Client: My target is a Zn-dependent hydrolase, a glyoxylase from Thermotogales: MNLAKLSLSQIEILKTSGEFETSTYKFNLDGITYLIDPGFGIGGKVKKDRQVDVIITHGHYDHISGLPEIDFDRIYISPEDSIALTDPISNLSAFFTEPFAFEVEWYNIDEYFQTIVAPGHTPGSRIIIFEGVIFTGDVVFSNSIGRVDLYVDKLEQAEMRKQMTATIKRLRGLFKTLPEDWYICPGHGDIVTIKRLFEINPFFK

My starting design is an 81-residue minibinder: SRKQRLAGINKAQFEAIRDQIMKKYFSAKANKEELEAEGPMEHAERIAYLQRLMTNLLKYKEIVKQAYRDKFGQTLEFPGL

Structure prediction before any mutation:
């Protein structure tokens, strides 16, 4: 399948405030401005423009809490995580902060972008892959992977751990087939090349 | 807003929210009690984490109760809480 090209130089990285510093990514492609994972406070960092389309890697509140602050046309999220837009328990806001809910029309991310189904951190976690850049959300970080112990139910936590283990195994195999100089753009922390990922991330060595 | 969103849902949807809050709360409580029995000093950080989750769920419960009372003039019951 042909991947759309995207280089790191085309991406604006916007660090949003709050308890966790979320990386919101902004880029233009084919005449459309995309915003990936709008974190809290993003409205002060972008113009309000109904030309913006939003891509959500997963439904945690620190990746969606900026939605009321921006002027957007479409929101793309996985069907599995779409409930998190309106459910403070599913998006974890009920556990950590003021409960957040934002009722909005959403589109299935898998129908519009090249995605990798990557369950574990959330049931609907998606990695969005371009030629040159891979947005990994909270599945893969530069030197770690996403937490699976945020849920309190032991059975649910065990299932998410099983899914994450399988996800990481598949990603390790896939990323070895990709050019080493492509960039991993995570939801938090540093951007690294695939080469550097395999050097420093204990789950990819 | 949270209040605006809750004002648009019916009694069955409120009851589903109540059930999820209770499920998560009592799951956290049981997990916390198990860790305390194993070793409260050994598991201190996880115990504190679970206590924070429980405290915040009780705050969310009060928000849901208020929204239900505002809409229906009745108290939404949370048995055991």
């Amino acid at each position: 399948m042909n991947l759309a090209k995207l280089s790191l130089s085309q991406i604006e990285i916007l660090k949003t405030s709050g308890e966790f510093e979320t990386s919101t990514y902004k880029f233009n492609l084919d005449g459309i401005t995309y915003l990936i994972d709008p974190g809290f406070g993003i409205g002060g960092k972008v113009k309000k423009d109904r030309q913006v389309d939003v891509i959500i890697t997963h439904g945690h509140y620190d990746h969606i809490s900026g939605l009321p602050e921006i002027d957007f046309d479409r929101i793309y999220i996985s069907p599995e995580d779409s409930i998190a837009l309106t459910d403070p328990i599913s998006n974890l806001s009920a556990f950590f902060t003021e409960p957040f809910a934002f009722e909005v029309e959403w589109y299935n991310i898998d129908e519009y972008f090249q995605t990798i189904v990557a369950p574990g951190h959330t049931p609907g976690s998606r990695i969005i892959i371009f030629e040159g850049v891979i947005f990994t959300g909270d599945v893969v970080f530069s030197n770690s992977i996403g937490r699976v112990d945020l849920y309190v139910d032991k059975l649910e936590q065990a299932e998410m751990r099983k899914q994450m283990t399988a996800t990481i195994k598949r990603l390790r195999g896939l990323f070895k087939t990709l050019p080493e100089d492509w960039y991993i753009c995570p939801g938090h922390g540093d951007i690294v090349t695939i080469k550097r990922l395999f050097e420093i991330n204990p789950f990819f060595k | 807003s949270r209040k605006q969103r809750l004002a648009g849902i019916n009694k069955a949807q409120f009851e589903a929210i109540r059930d999820q809050i209770m499920k998560k709360y009592f799951s956290a409580k049981a997990n916390k009690e198990e860790l305390e029995a194993e070793g409260p000093m050994e598991h201190a950080e996880r115990i504190a984490y679970l206590q924070r989750l429980m405290t915040n769920l009780l705050k969310y419960k009060e928000i849901v109760k208020q929204a239900y009372r505002d809409k229906f003039g009745q108290t939404l019951e949370f048995p055991g809480l």

How does it sit?

Consultant: The structures and outcomes here are all computed predictions, not measurements. The binder's second helix lays Tyr49, Leu53, Asn56 and Leu57 over the target's Phe95 and Phe96, with Tyr60 beside target Pro88 and Pro99. Binder Arg46 and Arg52 pair with target Asp149 and Glu19. The first helix covers target Val152, and the N-terminal loop reaches target Glu98 through Glu103.

Client: Would you keep the glutamate 34 to aspartate mutant or drop it?

Consultant: Either way; predicted binding hardly shifts. This first-helix residue keeps its salt bridge to target Lys154, so the shorter acid apparently reaches far enough. The starting design remains our baseline.

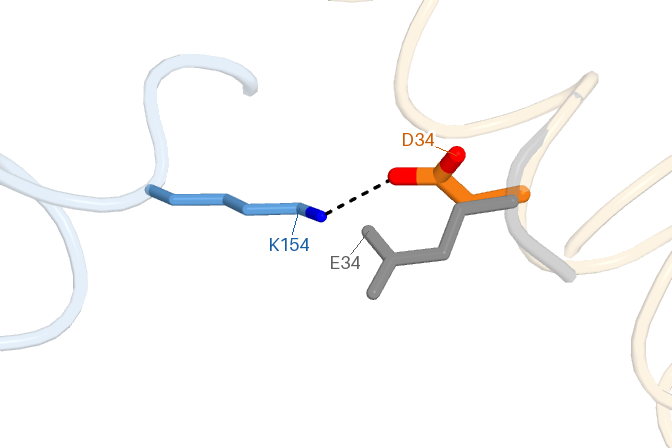
Glutamate 34 to aspartate beside target Lys154, with the old side chain gray, the new one orange and target residues blue. The close-ups each come from a single predicted structure, whose polar contacts are dashed; the text counts only contacts that most of the models share.

Client: True or false: asparagine 56 to methionine with isoleucine 63 to tyrosine weakens binding.

Consultant: True, it is predicted to be far weaker. In the baseline, Asn56 hydrogen-bonds to the backbone of target Phe95, and Ile63 rests on target Pro99. Methionine cannot donate that bond, but the mutant cannot be placed reliably, so the cause is uncertain.

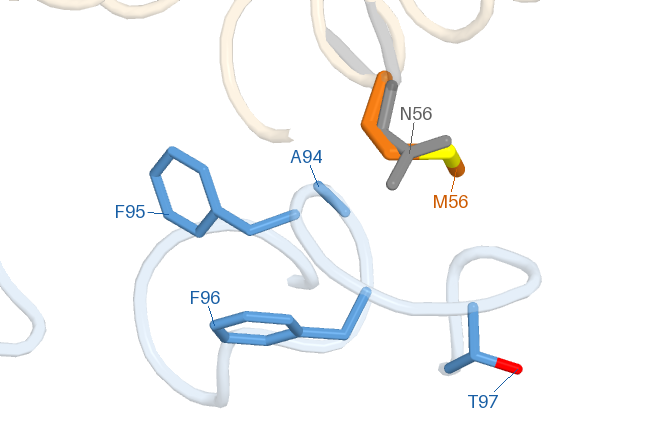
Asparagine 56 to methionine, overlaid on the baseline pose, near target Phe95 and Phe96.

Client: Would lysine 24 to glutamine disrupt binding?

Consultant: No, it enhances predicted binding and becomes the baseline. This first-helix residue still lies against target Ile89 and Phe95, but gives up Val152 and a salt bridge to Glu156. Binder Lys23 and Asn56 gain contact with target Asp153 and Phe96, though that trade doesn't clearly explain the improvement.

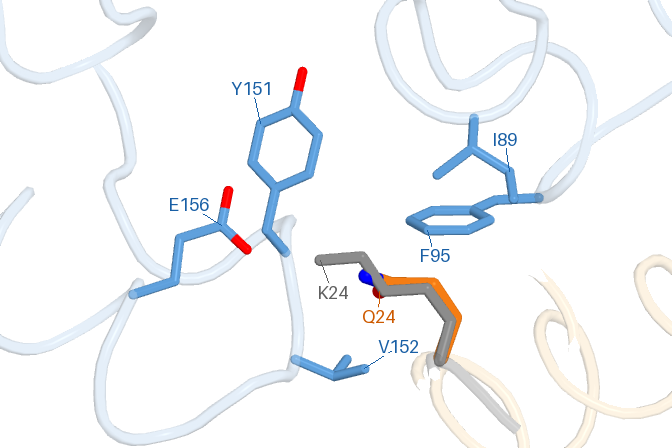
Lysine 24 to glutamine among target Ile89, Phe95, Val152 and Glu156.

Client: Would you keep lysine 23 to arginine with arginine 52 to histidine?

Consultant: Drop it; modelled binding suffers. Arg52 on the second helix pairs with target Glu19 and hydrogen-bonds to the Phe96 backbone. Histidine, shorter and mostly neutral, does neither. Position 23 also leaves target Asp153, so either mutation may contribute.

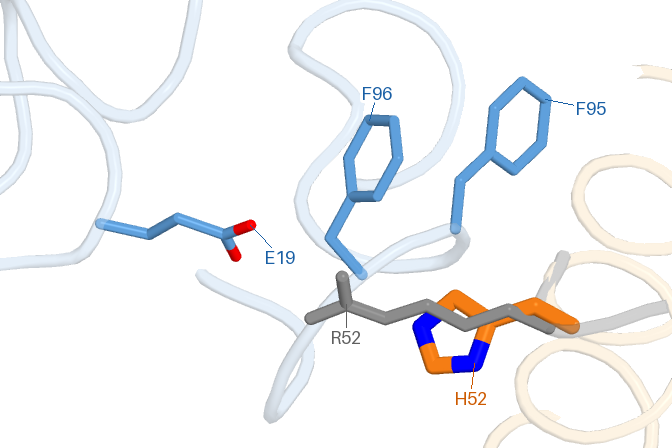
Arginine 52 to histidine near target Glu19, Phe95 and Phe96.

Client: True or false: arginine 5 to histidine with leucine 53 to methionine makes a weaker binder.

Consultant: False, it is predicted to be stronger, and both join the baseline. Loop position 5 trades a salt bridge with target Glu103 for packing against Thr86, Pro88 and Ala101. Binder Met53 touches target Phe95 and Val152 as leucine does, perhaps fitting more flexibly. Neither mutation can be credited alone.

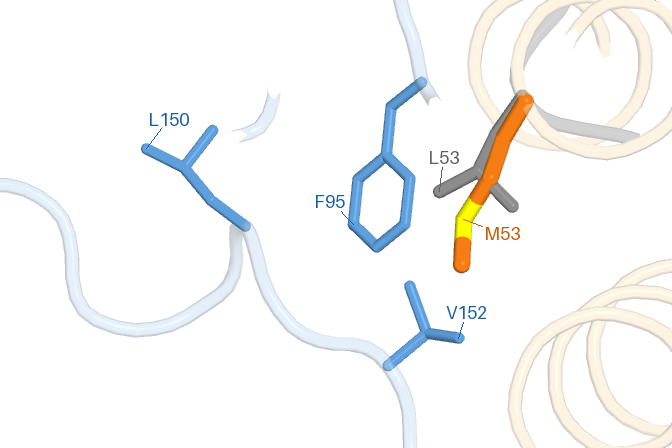
Leucine 53 to methionine beside target Phe95, Leu150 and Val152.

Client: Would tyrosine 49 to serine with leucine 57 to arginine disrupt binding?

Consultant: Yes, predicted binding is badly disrupted, and no dependable pose emerges. In the baseline, Tyr49 covers target Phe96 and Leu150, while Leu57 meets target Ile89 and Phe95. Serine probably leaves a gap, and arginine may push charge into a hydrophobic patch.

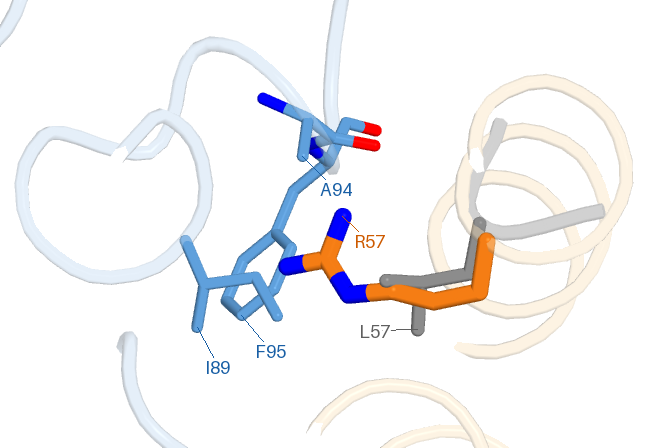
Leucine 57 to arginine, overlaid on the baseline pose, near target Ile89, Ala94 and Phe95.

Client: Keep or drop arginine 2 to tyrosine with tyrosine 49 to tryptophan?

Consultant: Either way; computed binding is similar, so the baseline stands. Tyr2 exchanges a salt bridge with target Glu98 for contact with Pro88, Pro99 and Ala101. Binder Trp49 stays on target Phe96 and Leu150 and reaches Arg147, but loses the hydrogen bond to Leu150's backbone. Gains and losses may cancel.

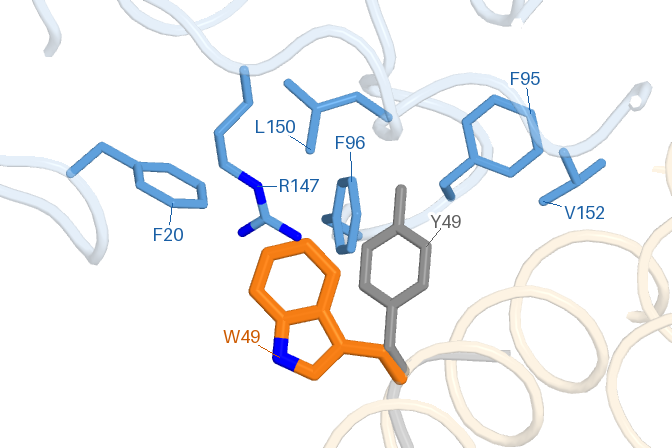
Tyrosine 49 to tryptophan among target Phe96, Arg147 and Leu150.

Client: True or false: glutamine 24 to lysine with tyrosine 49 to methionine weakens binding.

Consultant: False, predicted binding strengthens, and both enter the baseline. Lys24 recovers target Val152 and the Glu156 salt bridge. Binder Met49 covers target Phe96 and Leu150 without tyrosine's hydrogen bond, and binder Met53 now reaches Phe96 too. Since glutamine beats lysine in the starting design, Met49 may drive the gain, but it isn't tested alone.

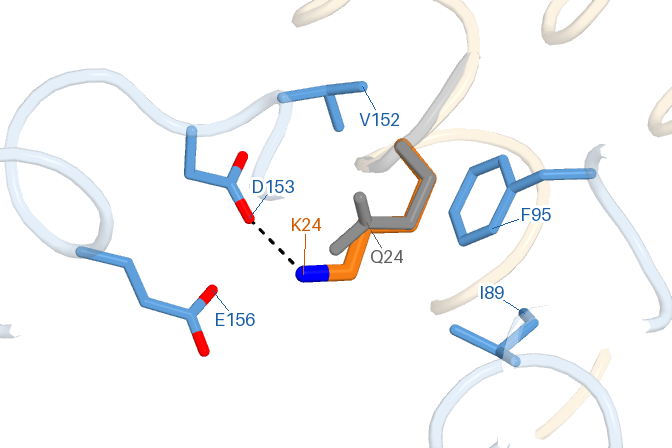
Glutamine 24 to lysine among target Ile89, Phe95, Val152 and Glu156.

Client: Would methionine 53 to arginine with isoleucine 63 to methionine disrupt binding?

Consultant: Yes, severely, according to the predictions. Arg53 still meets target Phe95 and Phe96 but loses Val152, while position 63 keeps target Pro99. Binder Arg2 also loses its salt bridge. Burying a charge among hydrophobic residues is a plausible cost, though Met63 could share the blame.

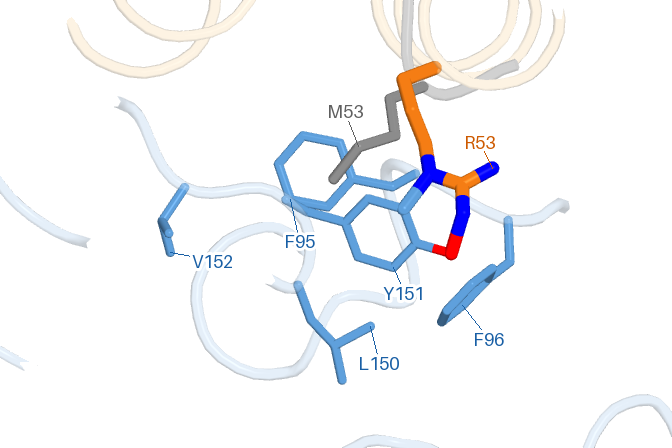
Methionine 53 to arginine beside target Phe95, Phe96 and Val152.

Client: Would you keep asparagine 56 to leucine with tyrosine 60 to phenylalanine?

Consultant: Drop it; predicted binding suffers greatly. Both second-helix positions keep their packing partners, but Leu56 cannot hydrogen-bond to the backbone of target Phe95, and Phe60 lacks tyrosine's hydroxyl. Leaving that backbone without a polar partner may be costly, although the two mutations aren't separated.

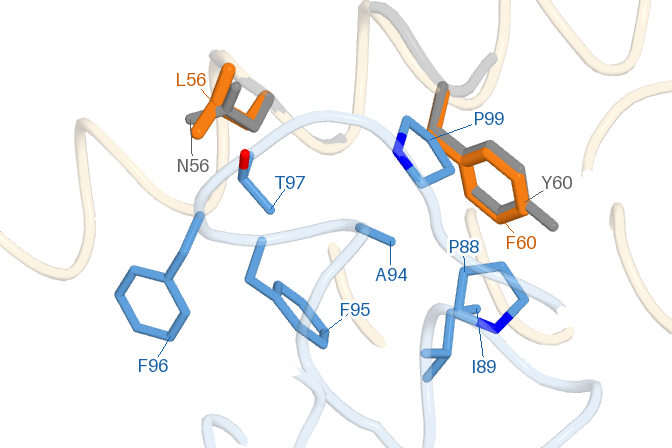
Tyrosine 60 to phenylalanine and asparagine 56 to leucine near target Pro88, Phe95 and Pro99.

Client: True or false: arginine 2 to glutamate with glutamine 4 to tyrosine makes a weaker binder.

Consultant: False; modelled binding barely shifts, and the baseline stays. Position 2 loses its salt bridge to target Glu98, and position 4 leaves target Phe102. Tolerating even a charge reversal suggests that this end of the loop contributes little.

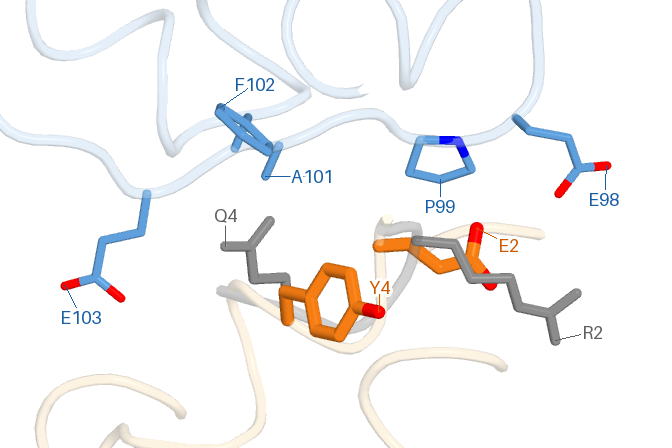
Glutamine 4 to tyrosine and arginine 2 to glutamate near target Glu98, Pro99 and Phe102.

Client: Would alanine 28 to leucine with asparagine 56 to threonine disrupt binding?

Consultant: No, predicted binding looks undisturbed, and neither is adopted. On the first helix, Leu28 keeps target Val152 and adds Phe95. Binder Thr56 adds target Thr97 and preserves the hydrogen bond to Phe95's backbone, which may be why this mutant fares better than those with methionine or leucine there.

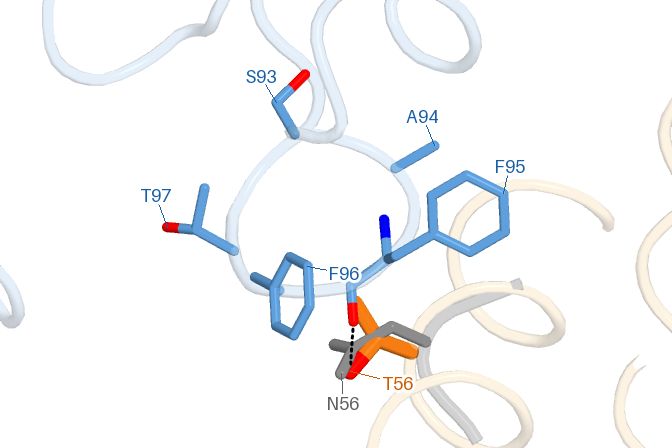
Asparagine 56 to threonine beside target Phe95, Phe96 and Thr97.

Client: Keep or drop methionine 53 to phenylalanine with tyrosine 60 to valine?

Consultant: Drop it; computed binding falls sharply. Phe53 keeps methionine's partners, but the smaller Val60 loses target Pro88 and Ile89, retaining only Ala94 and Pro99. The binder also shifts, and its His5 leaves target Pro88 and Ala101. Lost bulk at 60, a rigid ring at 53, or both could be responsible.

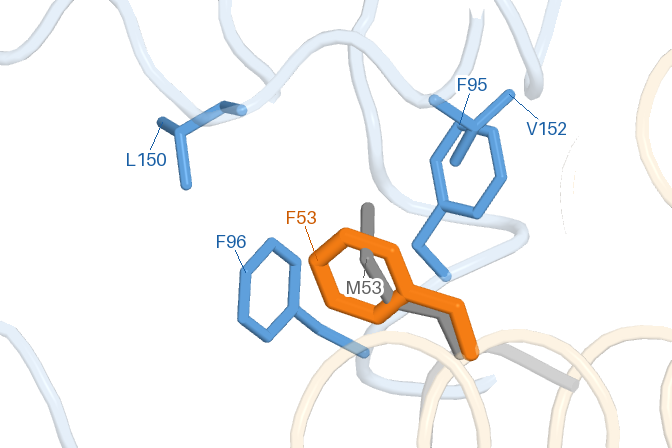
Methionine 53 to phenylalanine among target Phe95, Phe96, Leu150 and Val152.

Client: True or false: lysine 23 to serine weakens binding.

Consultant: False; expected binding scarcely moves, and the baseline holds. Lys23 on the first helix only grazes target Asp153, and serine makes no lasting contact, so there seems little to lose.

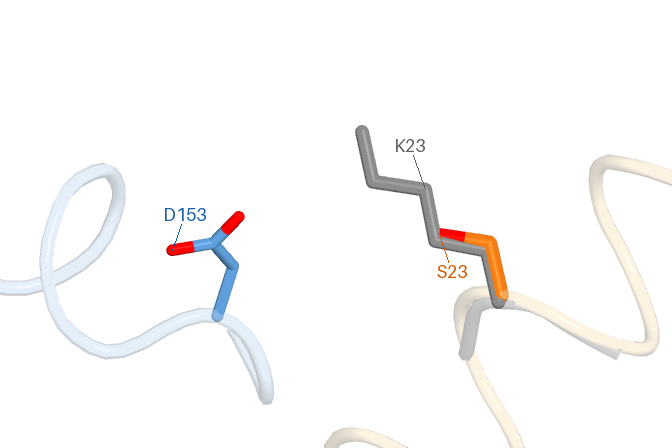
Lysine 23 to serine near target Asp153.

Client: Would glutamine 20 to methionine with lysine 24 to aspartate disrupt binding?

Consultant: Yes, predicted binding weakens. Met20 loosens glutamine's contact with target Ile89. Binder Asp24 keeps target Phe95 and Val152 but loses Ile89 and the Glu156 salt bridge. Glutamine at 24 does well without that bridge, so aspartate's short reach or repulsion from nearby acids seems a likelier problem.

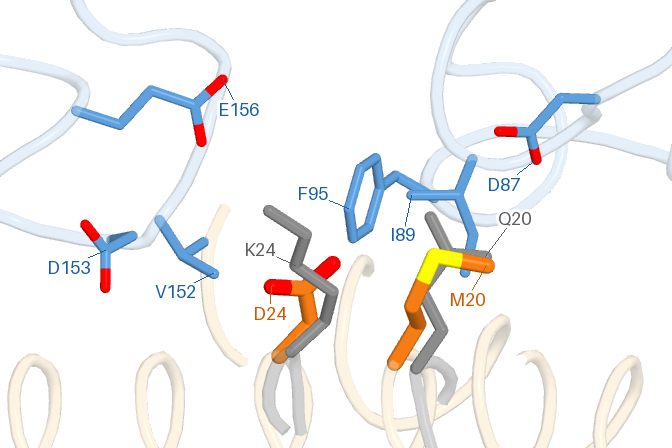
Lysine 24 to aspartate and glutamine 20 to methionine near target Ile89, Phe95 and Glu156.

Client: Would you keep arginine 2 to histidine with glutamine 4 to histidine?

Consultant: Either way; predicted binding is about level, so the baseline is unchanged. His2 merely brushes target Glu98 and Pro99, with no salt bridge, and His4 lets go of target Phe102. Again these loop contacts look dispensable.

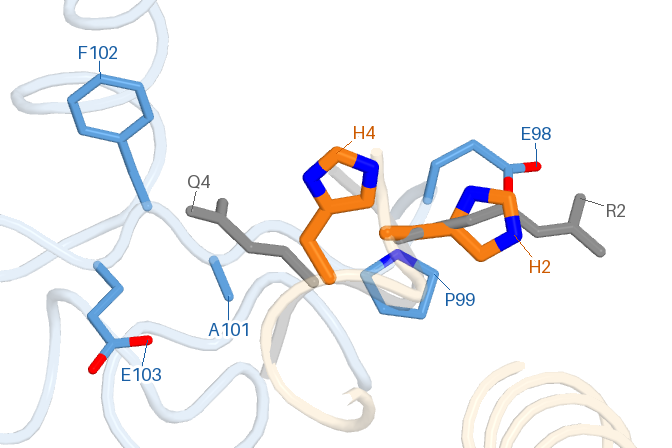
Arginine 2 to histidine and glutamine 4 to histidine near target Glu98, Pro99 and Phe102.

Client: True or false: glutamine 20 to serine makes a weaker binder.

Consultant: False; modelled binding changes little, and the baseline keeps Gln20. The shorter serine hardly reaches target Ile89, suggesting that glutamine's packing there adds little.

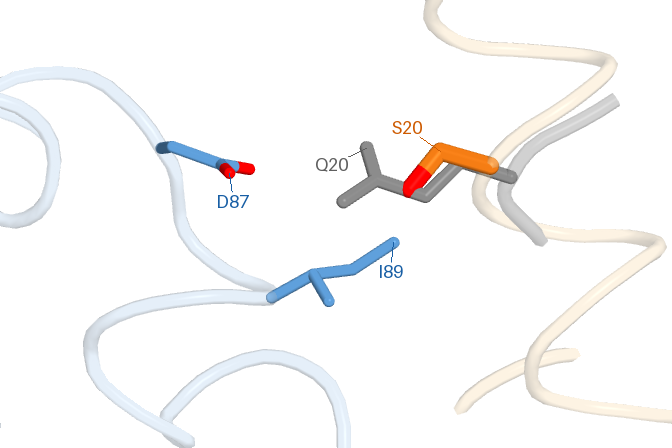
Glutamine 20 to serine near target Asp87 and Ile89.

Client: Would isoleucine 9 to leucine disrupt binding?

Consultant: No, predicted binding looks unaffected, and the baseline stays. Neither side chain at this loop position steadily touches the target. Binder Gln4 and His5 lose target Phe102 and Pro88, respectively, at no evident cost.

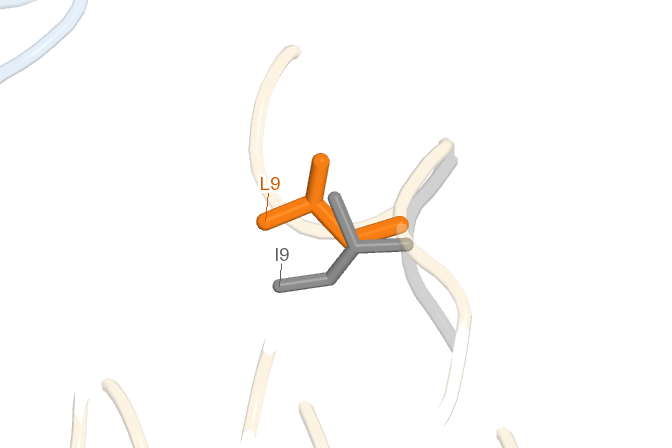
Isoleucine 9 to leucine, with no target residue close enough to draw.

Client: Which design is best overall?

Consultant: The baseline carrying arginine 5 to histidine, tyrosine 49 to methionine and leucine 53 to methionine, with Lys24 restored: SRKQHLAGINKAQFEAIRDQIMKKYFSAKANKEELEAEGPMEHAERIAMLQRMMTNLLKYKEIVKQAYRDKFGQTLEFPGL

Its interface is confidently modelled, and it is predicted to bind far better than the start.

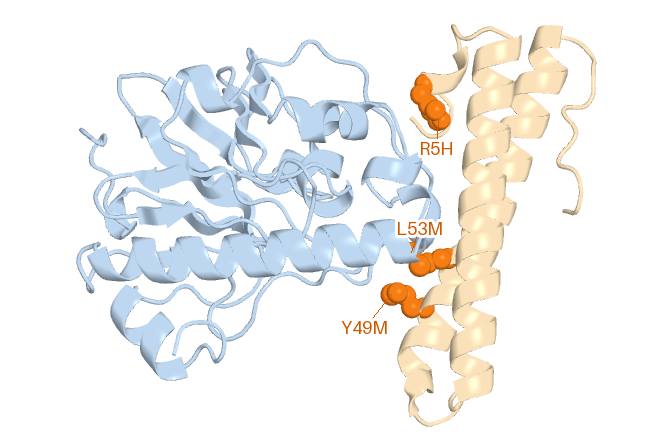
The whole final complex, with the target pale blue, the binder pale orange and side chains that differ from the start as orange spheres.

Client: What does this target want from a binder?

Consultant: The predictions favor a helix that covers target Phe95, Phe96, Leu150 and Val152 with hydrophobic side chains: flexible methionines at binder positions 49 and 53, and leucine at 57. They favor a small hydrogen-bond donor at 56, asparagine or threonine, for the target's Phe95 backbone, and tyrosine at 60 spanning target Pro88, Ile89, Ala94 and Pro99.

Around that core, the preferred design pairs Arg52 and Arg46 with target Glu19 and Asp149, and sets His5 against target Pro88 and Ala101. Binder position 24 suits a long polar side chain, lysine or glutamine, while 2, 4, 9, 20, 23, 28 and 34 tolerate some change.

The predictions disfavor mutants with arginine at 53 or 57, a nonpolar residue at 56, serine at 49, histidine at 52, aspartate at 24, or phenylalanine or valine at 60. Each of those warnings comes from paired mutations, but together they argue for keeping the hydrophobic patch covered, free of buried charge and supplied with its backbone hydrogen bond at target Phe95.